Designing a minibinder for a putative nucleic acid-binding protein

The target is a putative nucleic acid-binding protein from Actinomycetes, possibly just one domain of it. Its site spans helices, strands and loops, with hydrophobic side chains lying among charged ones.

Target sequence: MFAALLDTCVLWPSRQRDFLLSLAVENLYRPLWSSAILDELRYHEIEKLVVDRGYLQLDAERQAARLIEQMRTSFDDAEVPNWQPYEGTFGLPDPDDEHVVAAAVAGHAGAIVTANLKDFPPKQMPPGIEVVPRTSSPRTRSPSPPKALSKPY

Starting binder, 79 residues with three helices: MTISEKYQKIKKMASDESVSDSDLFSEIFDAFDMIQEKYFGDEEEDDPSYLLKGEPLGKNNDPSNKYSIGYLLHILKND

This is the structural model for those sequences.
């Protein structure tokens, strides 16, 4: 089964995340992510809970940590190690997206699944990695995923 | 096409080596959008959720429990 690196922006909407990962439980594809993706998800989940849902900071931190722990334990082979040496080598428009391609290379992913197709120009992609868009469907409205606003590492 | 028919199409595509990852995920996201439209309507989904299989309230695949990971799978397989 093909392995797909899931960018933070497709994991951030909670129902969409649960759906994607439920299909992975059914062995329809292999999910991959990195420590950088999980850190970004945790950061943005805390912000969602505090700013949008009115959680106290400590409660938001605990809940986001629980989410990350559940992802790690439920998909114990999904986290890609040793991606850091590739970071900065692709020449992407936004240097904060370098870790996504780095993890896809290090994890031997066949695809990067992202809402931000413009951030991954085909000319900059390593061979064998397909960038797969998540675009708004005319059927439904989806939450707007945050732009990749990771802090500098 | 019903949601369960879409799921059967996705399963067939996932086992077919000639199907690209882009085509597979296009169908996956379309299935998600069908579920969103039918079961959640105009409701924006941003509530926290958890990836535990069949955990809450003593029902592993209880479709009335929106917070179980089995809720979406039950819809997908049976609608």
């Amino acid at each position: 089964m093909f392995a797909a690196l899931l960018d933070t922006c497709v994991l951030w909407p909670s129902r969409q995340r649960d759906f994607l990962l439920s299909l992975a439980v059914e062995n329809l594809y292999r999910p991959l992510w990195s420590s950088a993706i999980l850190d970004e998800l945790r950061y943005h989940e805390i912000e969602k809970l505090v700013v949008d849902r009115g959680y106290l900071q400590l409660d938001a931190e605990r809940q986001a940590a629980r989410l990350i722990e559940q992802m790690r334990t439920s998909f114990d082979d999904a986290e890609v190690p040793n991606w850091q040496p590739y970071e900065g080598t692709f020449g992407l428009p936004d240097p904060d997206d370098e870790h996504v391609v780095a993890a896809a290379v290090a994890g031997h992913a066949g695809a990067i699944v992202t809402a931000n197709l413009k951030d991954f120009p085909p000319k900059q992609m390593p061979p064998g990695i397909e960038v797969v868009p998540r675009t708004s469907s005319p059927r439904t409205r989806s939450p707007s995923p945050p732009k990749a606003l990771s802090k500098p590492y | 096409m019903t949601i369960s028919e879409k799921y059967q199409k996705i399963k067939k595509m996932a086992s077919d080596e000639s199907v690209s990852d882009s085509d597979l995920f296009s169908e996956i996201f379309d299935a998600f959008d069908m579920i969103q439209e039918k079961y959640f309507g105009d409701e924006e989904e941003d509530d926290p959720s958890y990836l535990l299989k069949g955990e809450p309230l003593g029902k592993n695949n209880d479709p009335s429990n929106k917070y179980s990971i089995g809720y979406l799978l039950h819809i997908l397989k049976n609608d």

Every structure here, and every judgement that binding rises, falls or holds, comes from computation rather than measurement. Each step changes the binder and is compared with the baseline, the best design so far.

Does L72F make the binder–target association less stable? Prediction: no, stability is about the same. In helix 3, leucine lies against target D18 and F19, and phenylalanine also reaches R15. Binder I28 meanwhile loses target F19, which may offset that gain. The starting design remains the baseline.

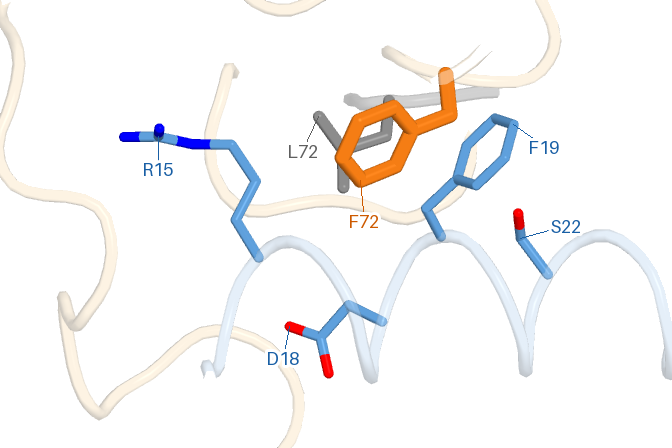
L72F beside target R15, D18 and F19, with the old side chain gray, the new one orange and target residues blue. Throughout, dashed lines are the polar contacts of just the one model drawn; a bond that most other predictions lack is treated as absent in the text.

With A31T/L52S/L72F, is binding tightened or loosened? Prediction: tightened, by the look of it. In helix 2, threonine rests against target F19, which alanine only grazed. In the long loop after that helix, serine replaces a nearly idle leucine and hydrogen-bonds to target S14 and R17. Since L72F alone was neutral, the gain probably needs at least one of its companions. All three enter the baseline.

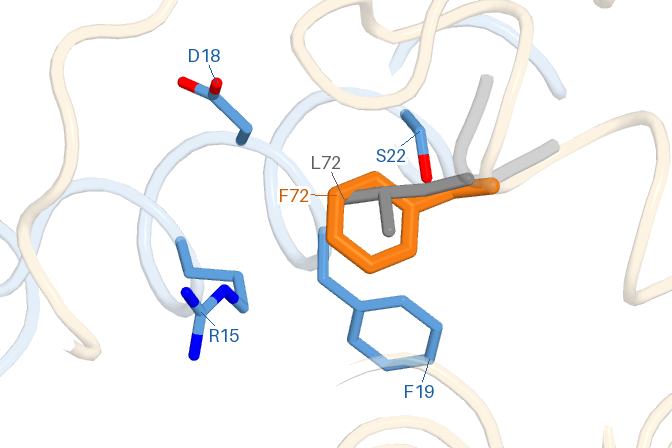
L72F with target R15, D18, F19 and S22.

How is the thermodynamic favourability of binding affected by E45M/S52L/N65D/F72L? Prediction: it goes down. The reversions give up the hydrogen bonds of S52 and the reach of F72 to target R15, plausibly undoing earlier gains. Loop residue 45 trades packing against target R15 and S142 for P13 and backbone hydrogen bonds, while 65 stays off the target. The baseline stands.

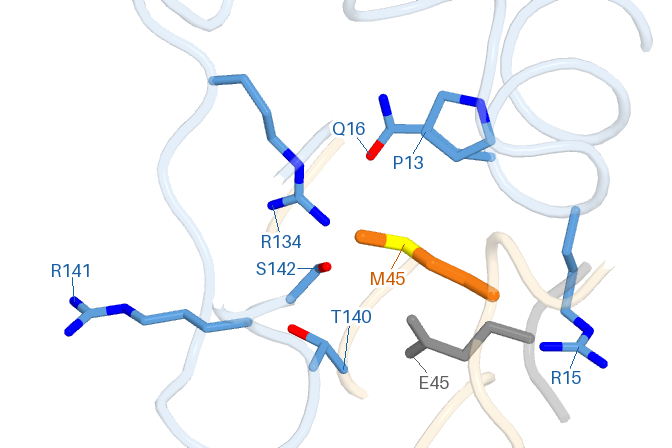
E45M near target P13, R15 and S142.

What verdict would you give E37D? Prediction: neutral; binding is flat. Both acids at this helix 2 position form a salt bridge with target R139, so the shorter one apparently suffices. The baseline keeps E37.

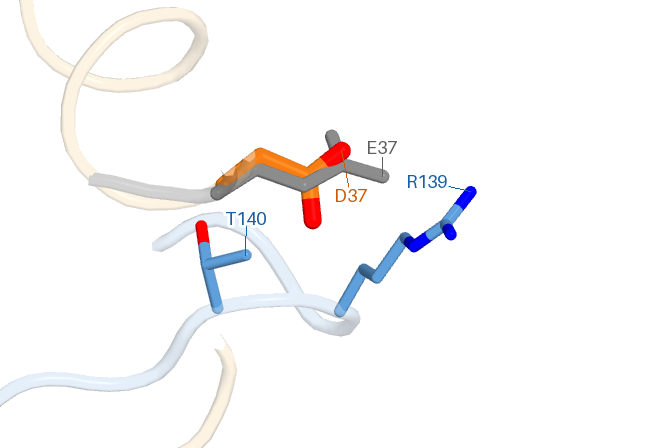
E37D beside target R139 and T140.

Does E43F/D47N/P56I/L73E make the association less stable? Prediction: yes, it becomes less stable. The three loop positions have little target contact before or after. In helix 3, L73 lay against target S22 and E26, whereas glutamate sets one negative charge beside another, and binder Y7 loses its hydrogen bond to E26. Repulsion is a plausible cause, though untested alone. The baseline stands.

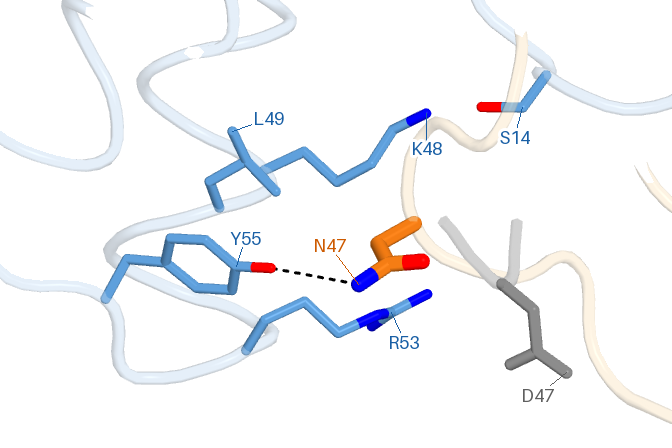
D47N near target S14, K48 and R53, with the old binder laid onto the new pose.

With A14F/D21R/F40Q/G54Y, is binding tightened or loosened? Prediction: seemingly neither. In helix 1, F14 adds target F2 and Y29 to its contact with L28. In helix 2, R21 removes a like-charge pairing with target E130. Y54, replacing a loop glycine, hydrogen-bonds to target R17 and D18 and spreads toward M71 and F75. But residue 40 lets go of target R15, binder Q36 loses its hydrogen bond there, and the binder shifts. Gains and losses may cancel, and nothing is kept.

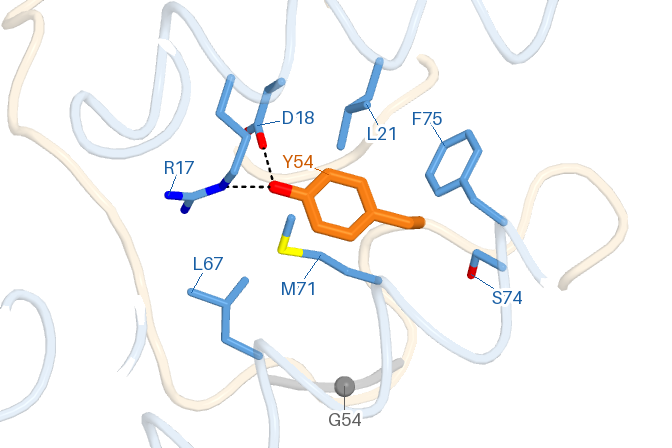
G54Y among target R17, D18, L21, M71 and F75, with the old binder laid onto the new pose.

How does F40L/L51V/L73F/L76H affect the favourability of binding? Prediction: it goes down. L40 still meets target R15, but the binder repositions: loop residue 51 moves from target L67 and Q70 to L21, and 73 from S22 and E26 to F19 and L23. In helix 3, the more polar H76 loses leucine's contact with target F19, perhaps leaving that ring less well covered. The baseline stands.

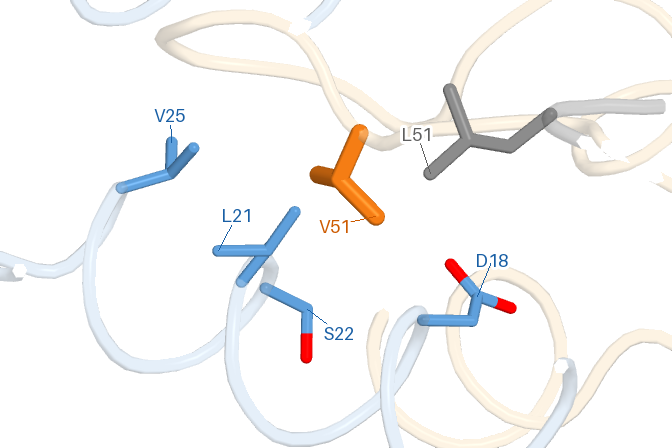
L51V near target D18, L21, S22 and V25, with the old binder laid onto the new pose.

What is your verdict on F32V? Prediction: strongly unfavourable; binding falls a long way. From helix 2, phenylalanine spans target R15, Q16 and F19, while valine reaches only F19. Binder Q36 and E44 lose R15 too, and new salt bridges to it from E43 and D47 do not compensate. The large ring probably holds the arginine in place for its neighbours. F32 stays.

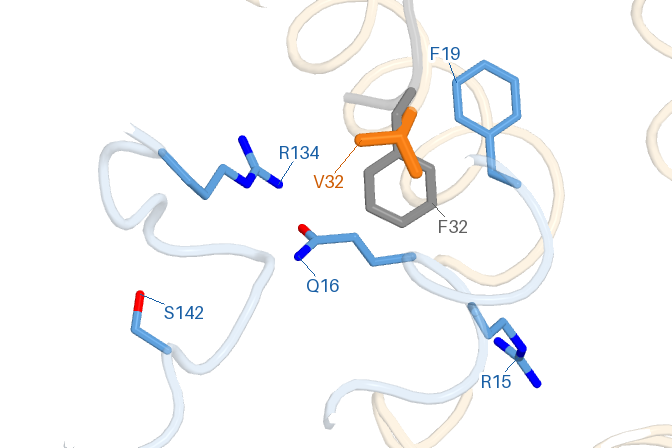
F32V with target R15, Q16 and F19.

Does A14G/F32H/F40M/I69V make the association less stable? Prediction: yes, much less stable. H32 keeps target Q16 and F19 but, like valine, loses R15, suggesting that a smaller, polar ring is a poor substitute. M40 retains R15. Other changes may share the cost, since G14 nearly leaves target L28 and V69, in helix 3, loses target D18. None is kept.

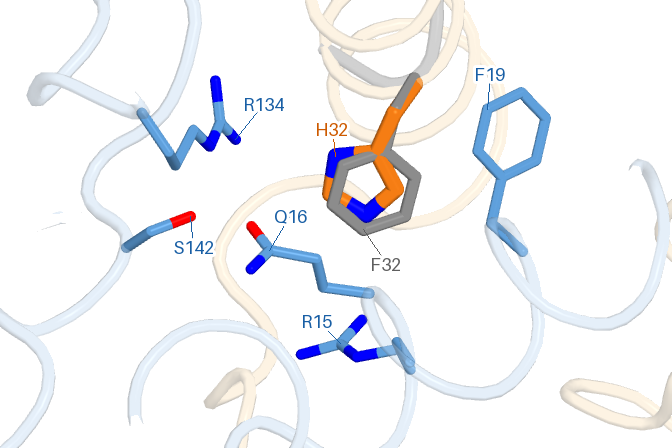
F32H with target R15, Q16 and F19.

With D21E/F25Q/D33L, is binding tightened or loosened? Prediction: greatly loosened, by the look of it. All three lie in helix 2. F25 fills a hydrophobic patch of target F2, A4, Y29, V113 and V132, and polar glutamine loses both aromatic partners. L33 gives up the salt bridge to target R134 and the hydrogen bond to T140. E21 moves its hydrogen bonding from target E130 to the backbone of A3. Any of these could contribute, and the baseline stands.

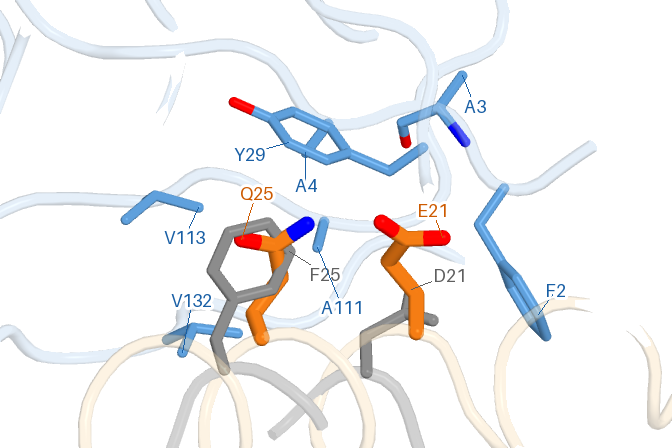
D21E and F25Q near target F2, A3, A4, Y29, V113 and V132.

How does I10K/E45D/L51G/L76K affect the favourability of binding? Prediction: it drops steeply. D45 hydrogen-bonds to the backbone of target R15 and Q16, but G51 abandons target L67 and Q70, and K76 abandons F19. The binder shifts, and helix 1, including the already marginal position 10, leaves target L28. Lost hydrophobic contact seems to outweigh the new polar bonds. The baseline stands.

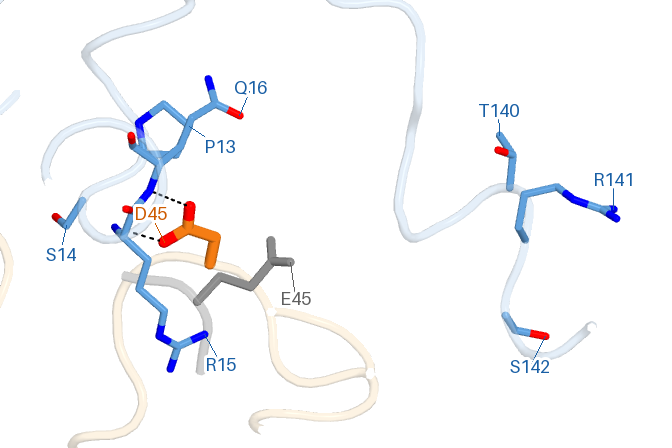
E45D beside target P13, S14, R15 and Q16.

What verdict would you give P48N? Prediction: favourable; binding goes up. Neither residue makes lasting contact with the target, so the effect looks indirect. Proline restricts the backbone, and removing it may let the loop settle: binder D46 gains a backbone hydrogen bond to target S14, and S49 and L51 engage R17, although S52 loses S14. N48 joins the baseline.

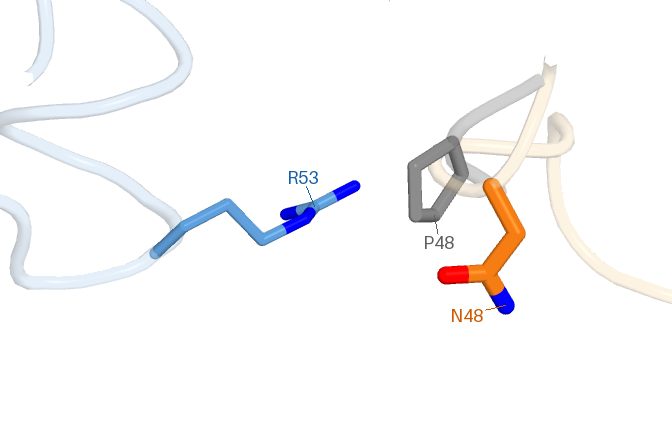
P48N with target R53.

Does D47F/I69Y/F72I/K77Y make the association less stable? Prediction: yes, it becomes less stable. F47 lies against target K48 and R53 but cannot form aspartate's salt bridges, and Y77, in helix 3, loses lysine's bridge to target E26. I72 keeps only target F19, giving up R15 and D18. Y69 gains a hydrogen bond to target E26 as binder Y7 loses its own. The lost charge pairs are plausible causes. The baseline stands.

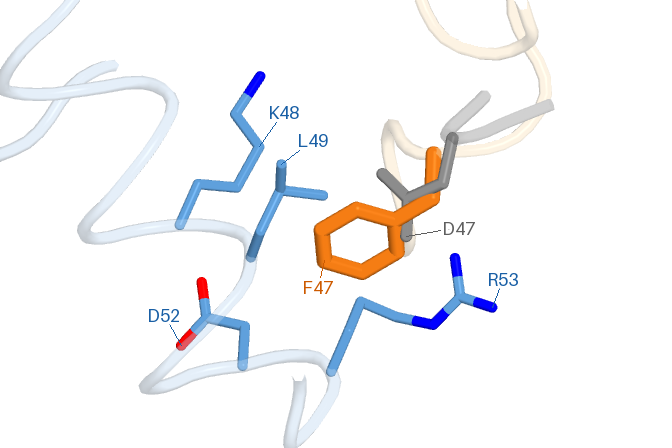
D47F among target K48, L49, D52 and R53.

With E44D, is binding tightened or loosened? Prediction: seemingly neither. This loop residue hydrogen-bonds to target R15 through its backbone in both versions, which probably explains why side-chain length matters little. E44 stays.

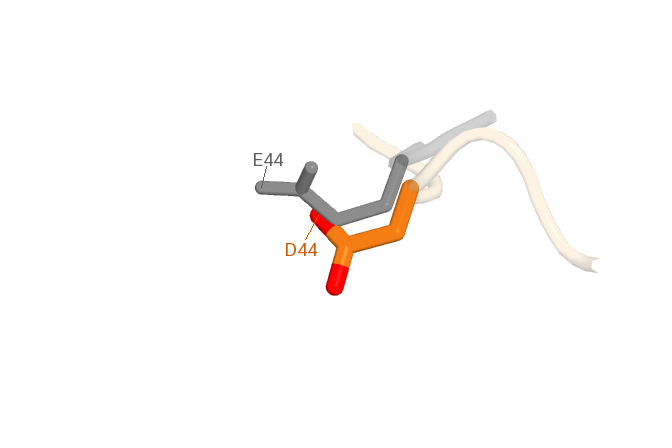
E44D, with no target residue close enough to be drawn.

How does D21A/S22F/Y50L/E55V affect the favourability of binding? Prediction: it goes up. A21 removes a negative charge beside target E130, and the binder's new F22 adds a hydrophobic contact with target P133. Both keep their backbone hydrogen bonds to E130. Loop positions 50 and 55 have little or no target contact either way. Less repulsion and more packing are reasonable explanations, but no change is isolated. All four enter the baseline.

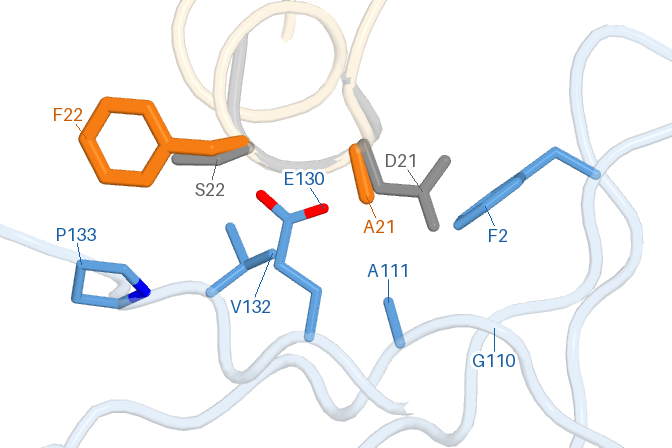
D21A and S22F near target F2, E130 and P133.

What is your verdict on Y7V/E45W/S52Y? Prediction: strongly unfavourable; binding falls sharply. In helix 1, V7 loses tyrosine's hydrogen bond to target E26 and its contact with L28. W45 drops glutamate's hydrogen bonds to target S14 and R15, and Y52 exchanges a hydrogen bond to target R17 for contact with Q63. Bulk apparently fails to replace these polar links. The baseline stands.

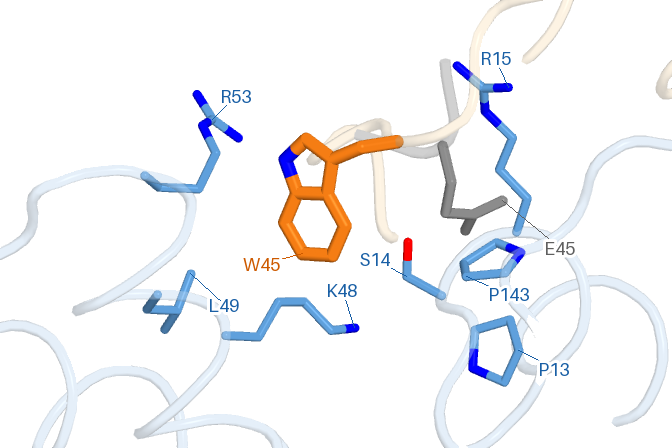
E45W near target P13, S14, R15 and R53.

Does A14S/E45R/F72W make the association less stable? Prediction: no, stability is about the same. Serine at 14 still meets target L28, and W72 covers target R15, D18 and F19 as phenylalanine did. R45 brings positive charge near target R53 and loses S14, but binder D46 adds hydrogen bonds to the backbone of target S14 and R15, perhaps compensating. The baseline is unchanged.

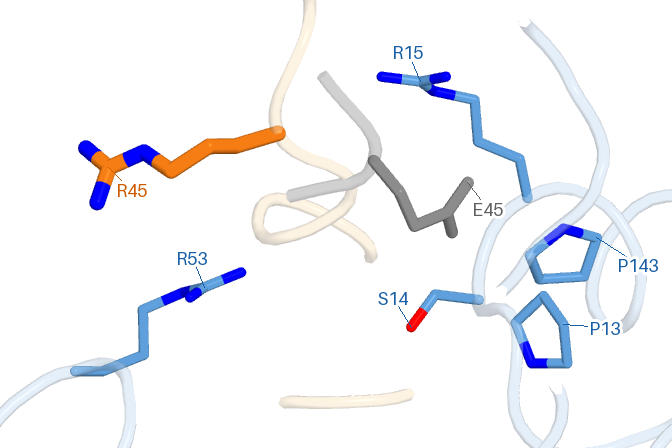
E45R near target S14, R15 and R53.

The best design overall carries D21A/S22F/A31T/P48N/Y50L/L52S/E55V/L72F. It is predicted to bind far better than the start, with a confidently modelled interface.

Final sequence: MTISEKYQKIKKMASDESVSAFDLFSEIFDTFDMIQEKYFGDEEEDDNSLLSKGVPLGKNNDPSNKYSIGYFLHILKND

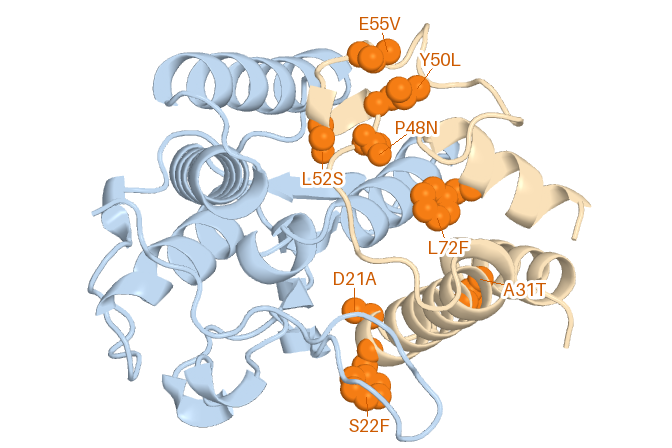
The final complex, with the target pale blue, the binder pale orange and side chains that differ from the start as orange spheres.

The predictions favour a binder anchored by hydrophobic side chains on helix 2. The clearest case is F32, spanning target R15, Q16 and F19. Binder F25 and F29 fill the surface around target V113, while I28, T31, I35, L76 and an aromatic residue at 72 surround target F19. Near target E130 and P133, the favoured design pairs a small neutral residue at 21 with phenylalanine at 22.

Around this core, the predictions favour matched polar partners: binder D33 with target R134, D47 with target R53, and Y7 and K77 with target E26. In the loop, they favour asparagine over proline at 48, with serines at 49 and 52 bonding to target R17. Either acid serves at 37 and 44.

Above all, the predictions argue against shrinking F32. More tentatively, since these changes came in groups, they disfavour polar residues at 25 or 76, an acid at 73, smaller residues at 51, and giving up salt bridges or hydrogen bonds for hydrophobic bulk.